User: A glutamate in a loop of my target, a bacterial thioredoxin domain-containing protein, sits where the three binding loops (CDRs) of a nanobody meet. How does the starting binder engage this site?

Target: MIDFSKNDNLNKIISDNDIAIIQYGSATCMPCHSIKNRITTWQEDHKDIPTYYISLEENMEIAAQRGILSAPTVEVYIEGRLSIQKSGYFSLDEILDKISAVSEQIK

Starting nanobody: QGQLVESGGGLVQPGGSLRLSCADAGDGFRDNSIAWYRQAPGKERELVARINRTGGIHYADFVKGRFTISRDNAKSTLYLQMNSLKPEDTAMYYCARIVFTPSLTIKFYWGQGTRVTVSA

Folding the sequences together gives this model.
Amino acid sequence: MIDFSKNDNLNKIISDNDIAIIQYGSATCMPCHSIKNRITTWQEDHKDIPTYYISLEENMEIAAQRGILSAPTVEVYIEGRLSIQKSGYFSLDEILDKISAVSEQIK
Amino acid sequence: QGQLVESGGGLVQPGGSLRLSCADAGDGFRDNSIAWYRQAPGKERELVARINRTGGIHYADFVKGRFTISRDNAKSTLYLQMNSLKPEDTAMYYCARIVFTPSLTIKFYWGQGTRVTVSA
């Protein structure tokens, strides 16, 4: 999982890839570290799917423009369109299983 | 959603070429992924090539530069130029429109297929 930086372009990441996973988090969000680690482990078997971690404290304009109100938030983009956005309490396994299924169906 | 109609299949010798066409009368042709799949006797249907809605192209590894997928949005037609054909390419070739729904349910809209046979 890549830490989103000043040199990254979120719109390009979303548009250039069939599937992209974006996690928003903060330093004070304890669940955020667990989610980040689980996505990183999951990606070992899905290397064609970029995964990015966006710090809310460092990217407040992006968060505001995209309507991100809290952490953790996980977004999944498919072919440039937002397909899943989940915040607060959600099953990460259900999200990742759905992405795995989509990835296999289009291969 | 509309029908997909493939054409251009046939019998060809190894090393030959064919151009497959897929006419898609459905709404949203340019707003969805569209792809070629194939199914050989006794095998599972497999991806050949896909153009996603943002224009990105993906080829299966076995294509190895021999096939070229293209799309004419004005005519709502998908093409597959197949060159350097091998006996292993013998299969029924299907056009598919791939639609993602809000619940991440994928819907495939399949054509009837066009047969490609590569033999001496």

Reply: All structures and binding changes here are computed predictions, not measurements. Numbering runs sequentially along each chain, with no antibody scheme.

That glutamate is the target's Glu79, which takes hydrogen bonds from binder Ser33 and, on its backbone, from binder Arg53. Nearby, target Asp18 forms a salt bridge with binder Arg50 and a hydrogen bond with binder Asn52. The nanobody's CDR3 lays nonpolar side chains across the target's strands and C-terminal helix.

User: What happens in CDR2 on changing arginine 50 to tyrosine?

Reply: This edit is predicted to diminish binding, so the starting design remains the reference, the best design so far and the base for each new variant. Besides pairing with target Asp18, Arg50 rests against target Ile106 and hydrogen-bonds to its backbone. The variant has no reliable modelled pose, but a neutral ring cannot form a salt bridge, which is a plausible cost.

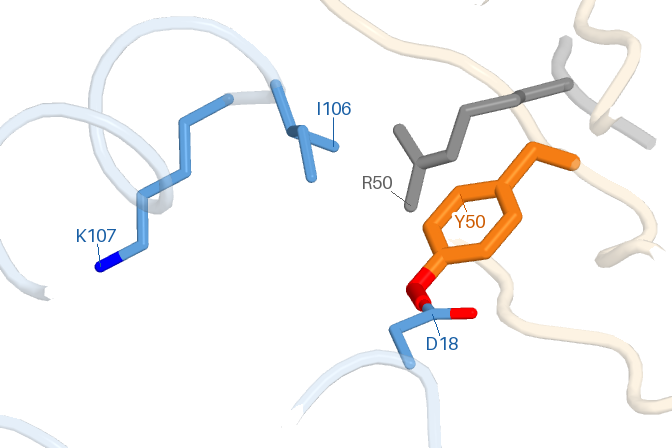
Arginine 50 to tyrosine, with the old side chain gray, the new one orange, and target Asp18, Ile106 and Lys107 blue. Dashes in these pictures mark polar contacts in a single prediction; the text goes by what most predictions agree on, which may be fewer bonds.

User: And arginine 53 to glutamate, in the same loop?

Reply: The modelled interaction gets weaker. Arg53 lies against target Glu79 and Arg81, close to the latter's like charge. Reversing the charge could ease that repulsion, but it also brings an acid toward Glu79 and removes the donor to its backbone. This is inference, as the variant cannot be placed with confidence.

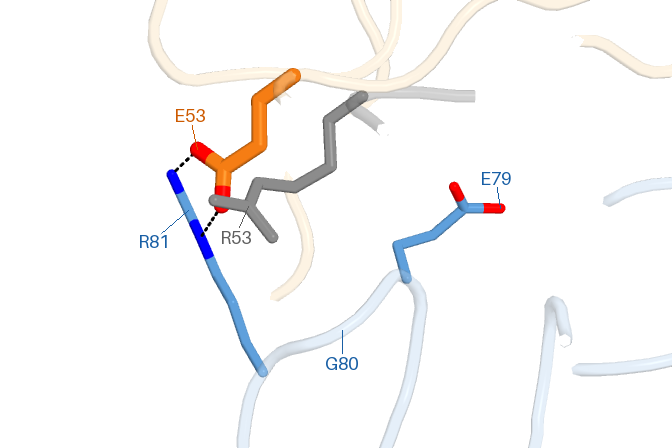
Arginine 53 to glutamate, beside target Glu79, Gly80 and Arg81.

User: What about isoleucine 98 to proline in CDR3?

Reply: Proline is predicted to diminish binding. Ile98 only grazes target Ile106, so there is little direct contact to lose, and the variant's pose is uncertain. Proline restricts the backbone and lacks an amide hydrogen, so it may distort the base of the loop.

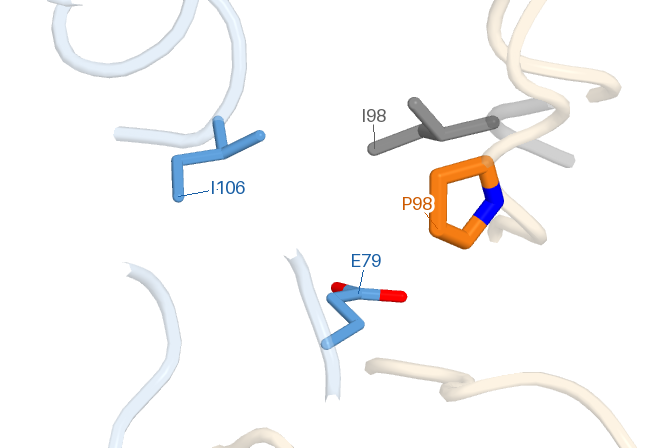
Isoleucine 98 to proline, with target Glu79 and Ile106.

User: Further along CDR3, how does serine 103 to arginine fare?

Reply: Predicted binding stays about the same, and the edit is not kept. Ser103 brushes target Lys98, whereas Arg103 makes a backbone-to-backbone hydrogen bond with target Ser83, and binder Leu104 gains contact with target Val76. The new bond does not use arginine's charged group, and the added contacts bring no clear benefit.

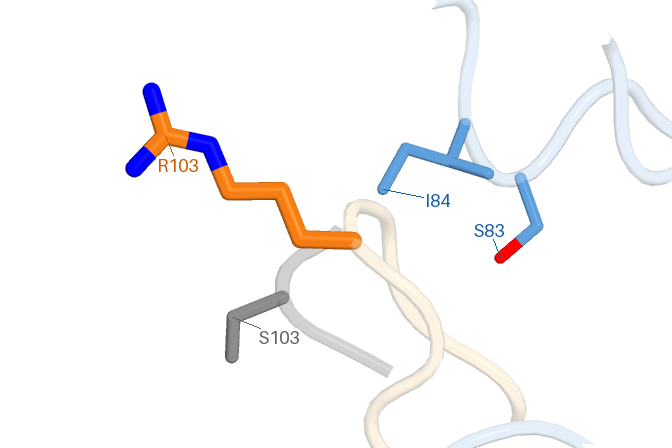
Serine 103 to arginine, near target Ser83 and Ile84.

User: What does arginine 50 to histidine do?

Reply: It weakens the modelled interaction, and no dependable pose emerges. Histidine is shorter than arginine and mostly neutral. Together with the tyrosine result, this suggests that the position needs both reach and positive charge to engage target Asp18 and the backbone of target Ile106.

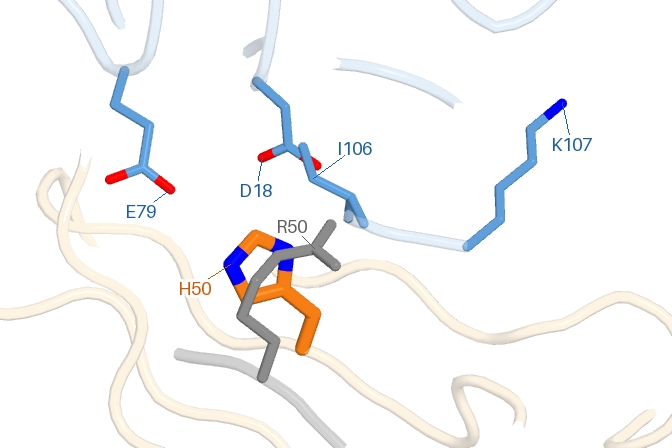
Arginine 50 to histidine, among target Asp18, Glu79, Ile106 and Lys107.

User: And the binder's own isoleucine 106 to valine, in CDR3?

Reply: This is predicted to boost binding, and the variant becomes the reference. Isoleucine leans on target Gln105, while valine, one carbon smaller, settles against Val102, Gln105 and Ile106 of the target helix. Binder Ser33 adds a backbone hydrogen bond to target Glu79, though binder Asn52 and Leu104 lose their packing against target Glu79 and Ile78, respectively. The smaller side chain may simply sit more comfortably beside the helix.

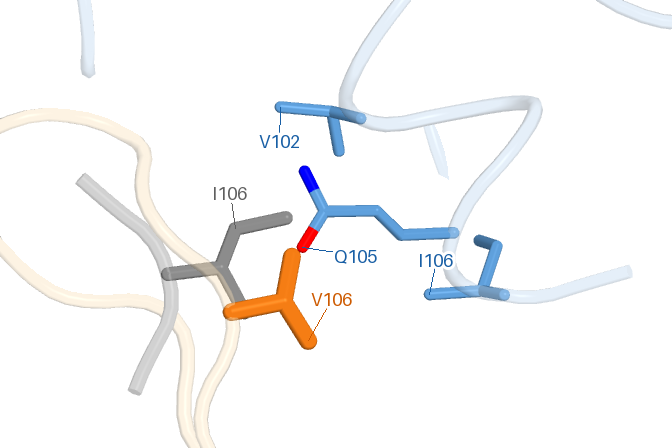
Binder isoleucine 106 to valine, facing target Val102, Gln105 and Ile106.

User: In CDR1, what comes of serine 33 to tyrosine?

Reply: The modelled interaction is weaker than that of the Val106 reference. Ser33 hydrogen-bonds to target Glu79 through both side chain and backbone. There is no trustworthy pose for the variant, but tyrosine carries its hydroxyl much farther out and probably cannot reproduce that close fit.

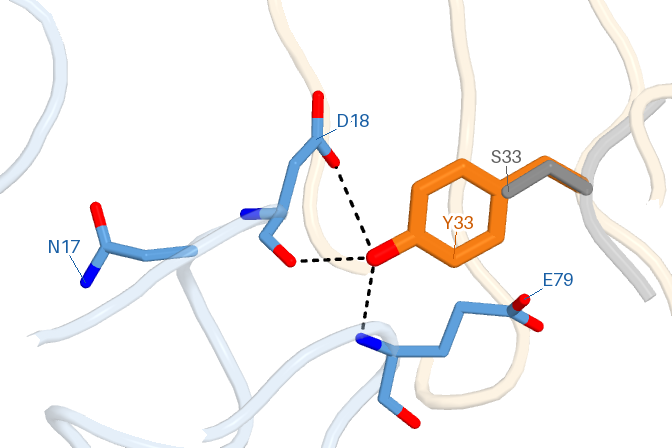
Serine 33 to tyrosine, with target Asn17, Asp18 and Glu79.

User: How about phenylalanine 108 to glycine, toward the end of CDR3?

Reply: Binding is predicted to diminish. The phenyl ring lies against target Gln105, whereas glycine keeps no stable contact with the target. Losing that cover over the helix is a likely cause, and glycine may also loosen the loop.

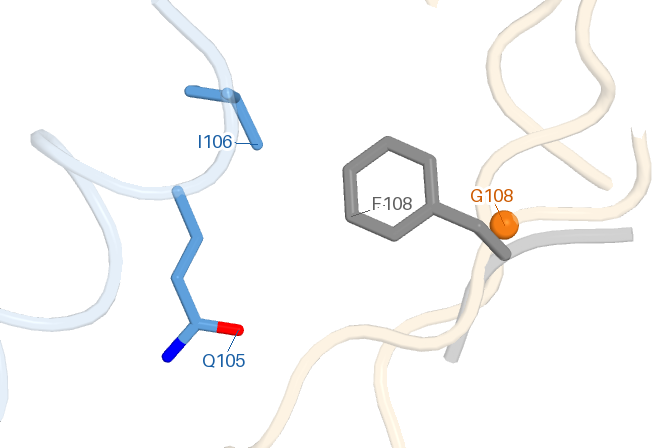
Phenylalanine 108 to glycine, next to target Gln105 and Ile106.

User: Back in CDR2, what about threonine 54 to leucine?

Reply: The modelled interaction gets stronger, so Leu54 joins Val106 in the reference. Threonine touches target Ser15 and hydrogen-bonds to its backbone, while leucine keeps the contact without the bond. That bond appears dispensable. Leucine's shape may suit the spot better, but the contacts alone do not explain the gain.

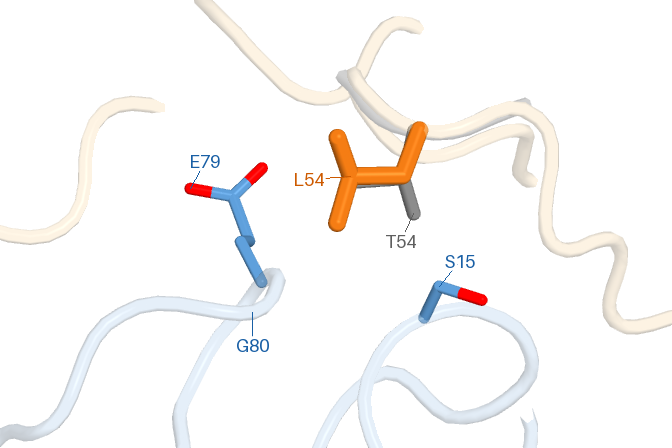
Threonine 54 to leucine, beside target Ser15, Glu79 and Gly80.

User: And from there, leucine 54 to asparagine?

Reply: Predicted binding is essentially unchanged, and leucine stays. Asparagine also rests on target Ser15 and restores the hydrogen bond to its backbone. The two residues differ in polarity but are similar in outline, both branching one carbon farther out than threonine. Shape may therefore matter more here than hydrophobicity.

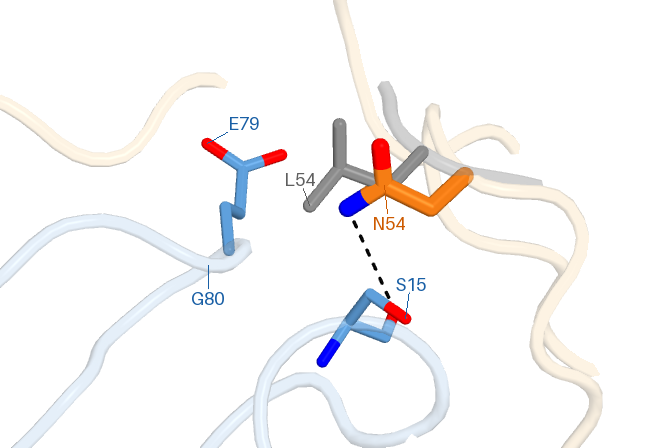
Leucine 54 to asparagine, with target Ser15, Glu79 and Gly80.

User: What is the effect of glycine 56 to valine, also in CDR2?

Reply: Valine is predicted to boost binding and is carried forward. Glycine only skims target Ser15 and Asp16, whereas valine has a side chain to press against Asp16, plausibly filling unused space. Other contacts shift too. Binder Leu47 meets target Lys107, and binder Asn52 and Leu54 meet target Glu79. Meanwhile, binder Arg50 loses its packing against target Asp18, binder Asn52 a hydrogen bond to the backbone of target Ser15, and binder Val106 its contact with target Ile106.

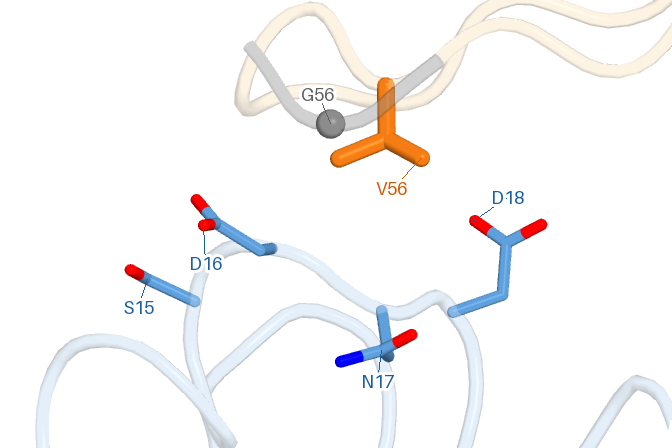
Glycine 56 to valine, alongside target Ser15, Asp16, Asn17 and Asp18.

User: With Val56 in place, what does valine 106 to isoleucine do?

Reply: Restoring isoleucine makes the modelled interaction weaker. In this reference valine rests on target Gln105. Isoleucine reaches target Val102 as well, and binder Ile98 gains contact with target Ile106, so lost contacts do not explain the result. Still, the predictions prefer valine in both backgrounds.

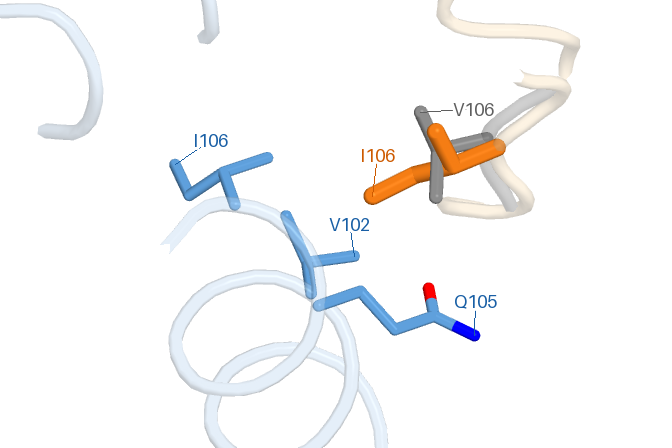
Binder valine 106 to isoleucine, facing target Val102, Gln105 and Ile106.

User: How does leucine 54 to lysine compare?

Reply: It is predicted to diminish binding. Leu54 now lies against target Ser15 and Glu79, but lysine hardly reaches Ser15 and forms no salt bridge with the glutamate. Binder Arg53 also loses its packing against Glu79, although binder Leu104 picks up target Val76 and Ile99. A long, flexible, charged chain seems to fit less well than compact leucine or asparagine.

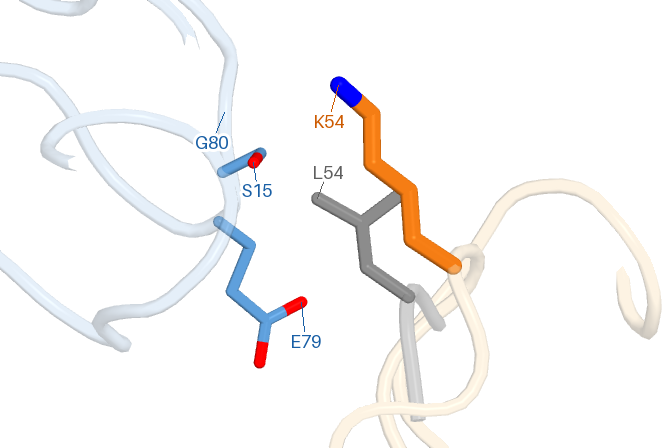
Leucine 54 to lysine, near target Ser15, Glu79 and Gly80.

User: What does phenylalanine 108 to glycine do in the current reference?

Reply: Once more, the modelled interaction gets weaker. Here the ring covers target Gln105 and Ile106, and glycine holds neither. Binder Ser33 loses its backbone hydrogen bond to target Glu79, and binder Tyr37 its bond to the backbone of target Ile106. Binder Val106 gains contact with target Val102 and Ile106, but apparently cannot make up for the ring.

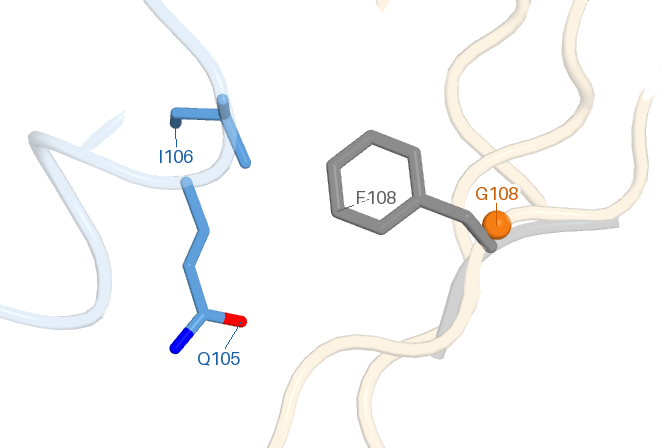
Phenylalanine 108 to glycine, with target Gln105 and Ile106.

User: And serine 33 to tyrosine in this background?

Reply: Predicted binding diminishes sharply. Tyrosine hydrogen-bonds to target Asp18 and presses against both Asp18 and Glu79, but serine's hydrogen bonds to Glu79 are gone. Binder Phe108 also loses contact with target Ile106. The bulky ring likely crowds a polar spot where a small donor fits.

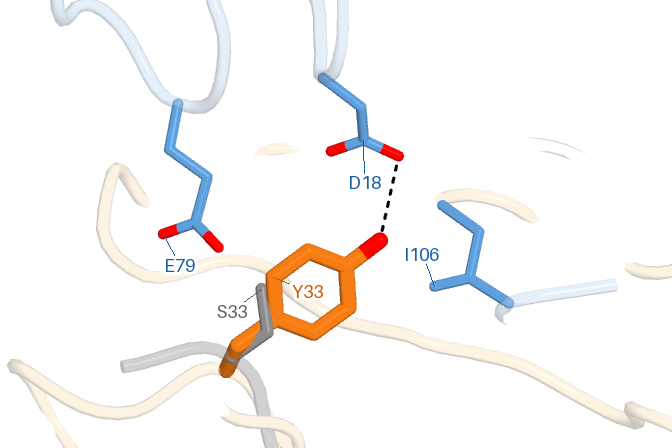
Serine 33 to tyrosine, among target Asp18, Glu79 and Ile106.

User: What about phenylalanine 100 to isoleucine in CDR3?

Reply: The edit is predicted to boost binding and enters the reference. Phenylalanine sits against target Ile78, Glu79, Val102 and Ile106, all of which isoleucine touches only lightly. Binder Asp31 gains a backbone hydrogen bond to target Arg81, and binder Val106 gains contact with target Val102. Binder Ser33 loses its backbone bond to Glu79, binder Tyr37 its bond to the backbone of target Ile106, and binder Leu104 its contact with Ile78. A smaller residue may let the loops settle differently, though these contacts give no clear explanation.

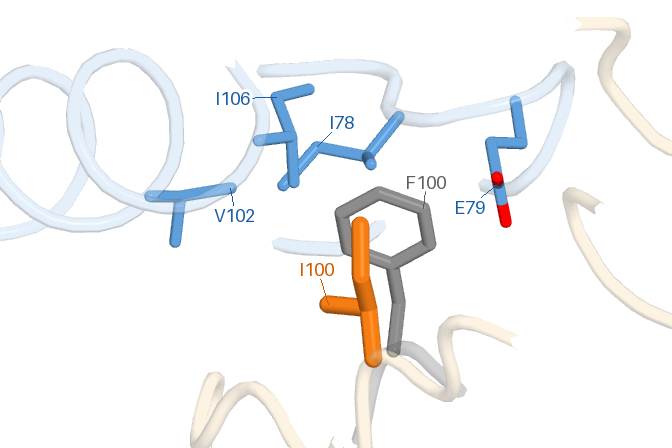
Phenylalanine 100 to isoleucine, with target Ile78, Glu79, Val102 and Ile106.

User: Which design is best overall, and what does this target want from a binder?

Reply: The best combines threonine 54 to leucine, glycine 56 to valine, phenylalanine 100 to isoleucine and isoleucine 106 to valine. Its modelled interaction is far stronger than the starting design's, and its interface is predicted with confidence.

Its sequence: QGQLVESGGGLVQPGGSLRLSCADAGDGFRDNSIAWYRQAPGKERELVARINRLGVIHYADFVKGRFTISRDNAKSTLYLQMNSLKPEDTAMYYCARIVITPSLTVKFYWGQGTRVTVSA

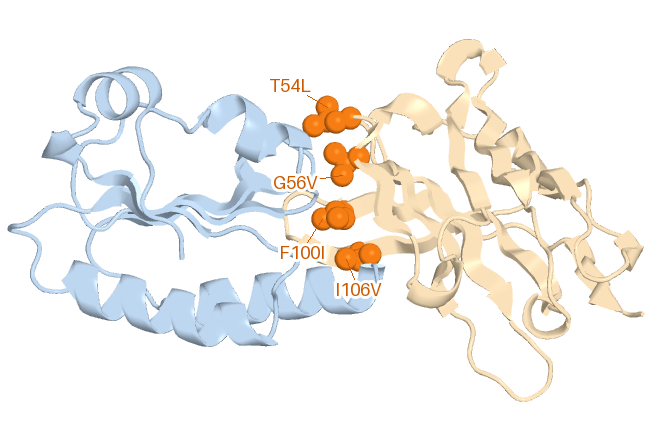
The whole final complex, with the target pale blue, the binder pale orange and the side chains that differ from the start as orange spheres.

The predictions favor a polar center facing target Asp18 and Glu79. On the binder, that means a long, positive Arg50, a small hydrogen-bonding Ser33, and arginine over glutamate at 53. Binder Asn52 also bonds to Asp18, though no variant tests it.

Around that center they favor compact side chains: leucine or asparagine at binder position 54 against target Ser15, valine at 56 against target Asp16, isoleucine over phenylalanine at 100, and valine at 106 along the target helix. The untested binder Leu47 and Leu104 add packing. Phe108 is worth keeping over glycine, even though it is not among the final model's main contacts.

They disfavor neutral rings at binder position 50, an acid at 53, tyrosine's bulk at 33, lysine at 54 and proline at 98. At this site, fit seems a better guide to predicted binding than added contacts.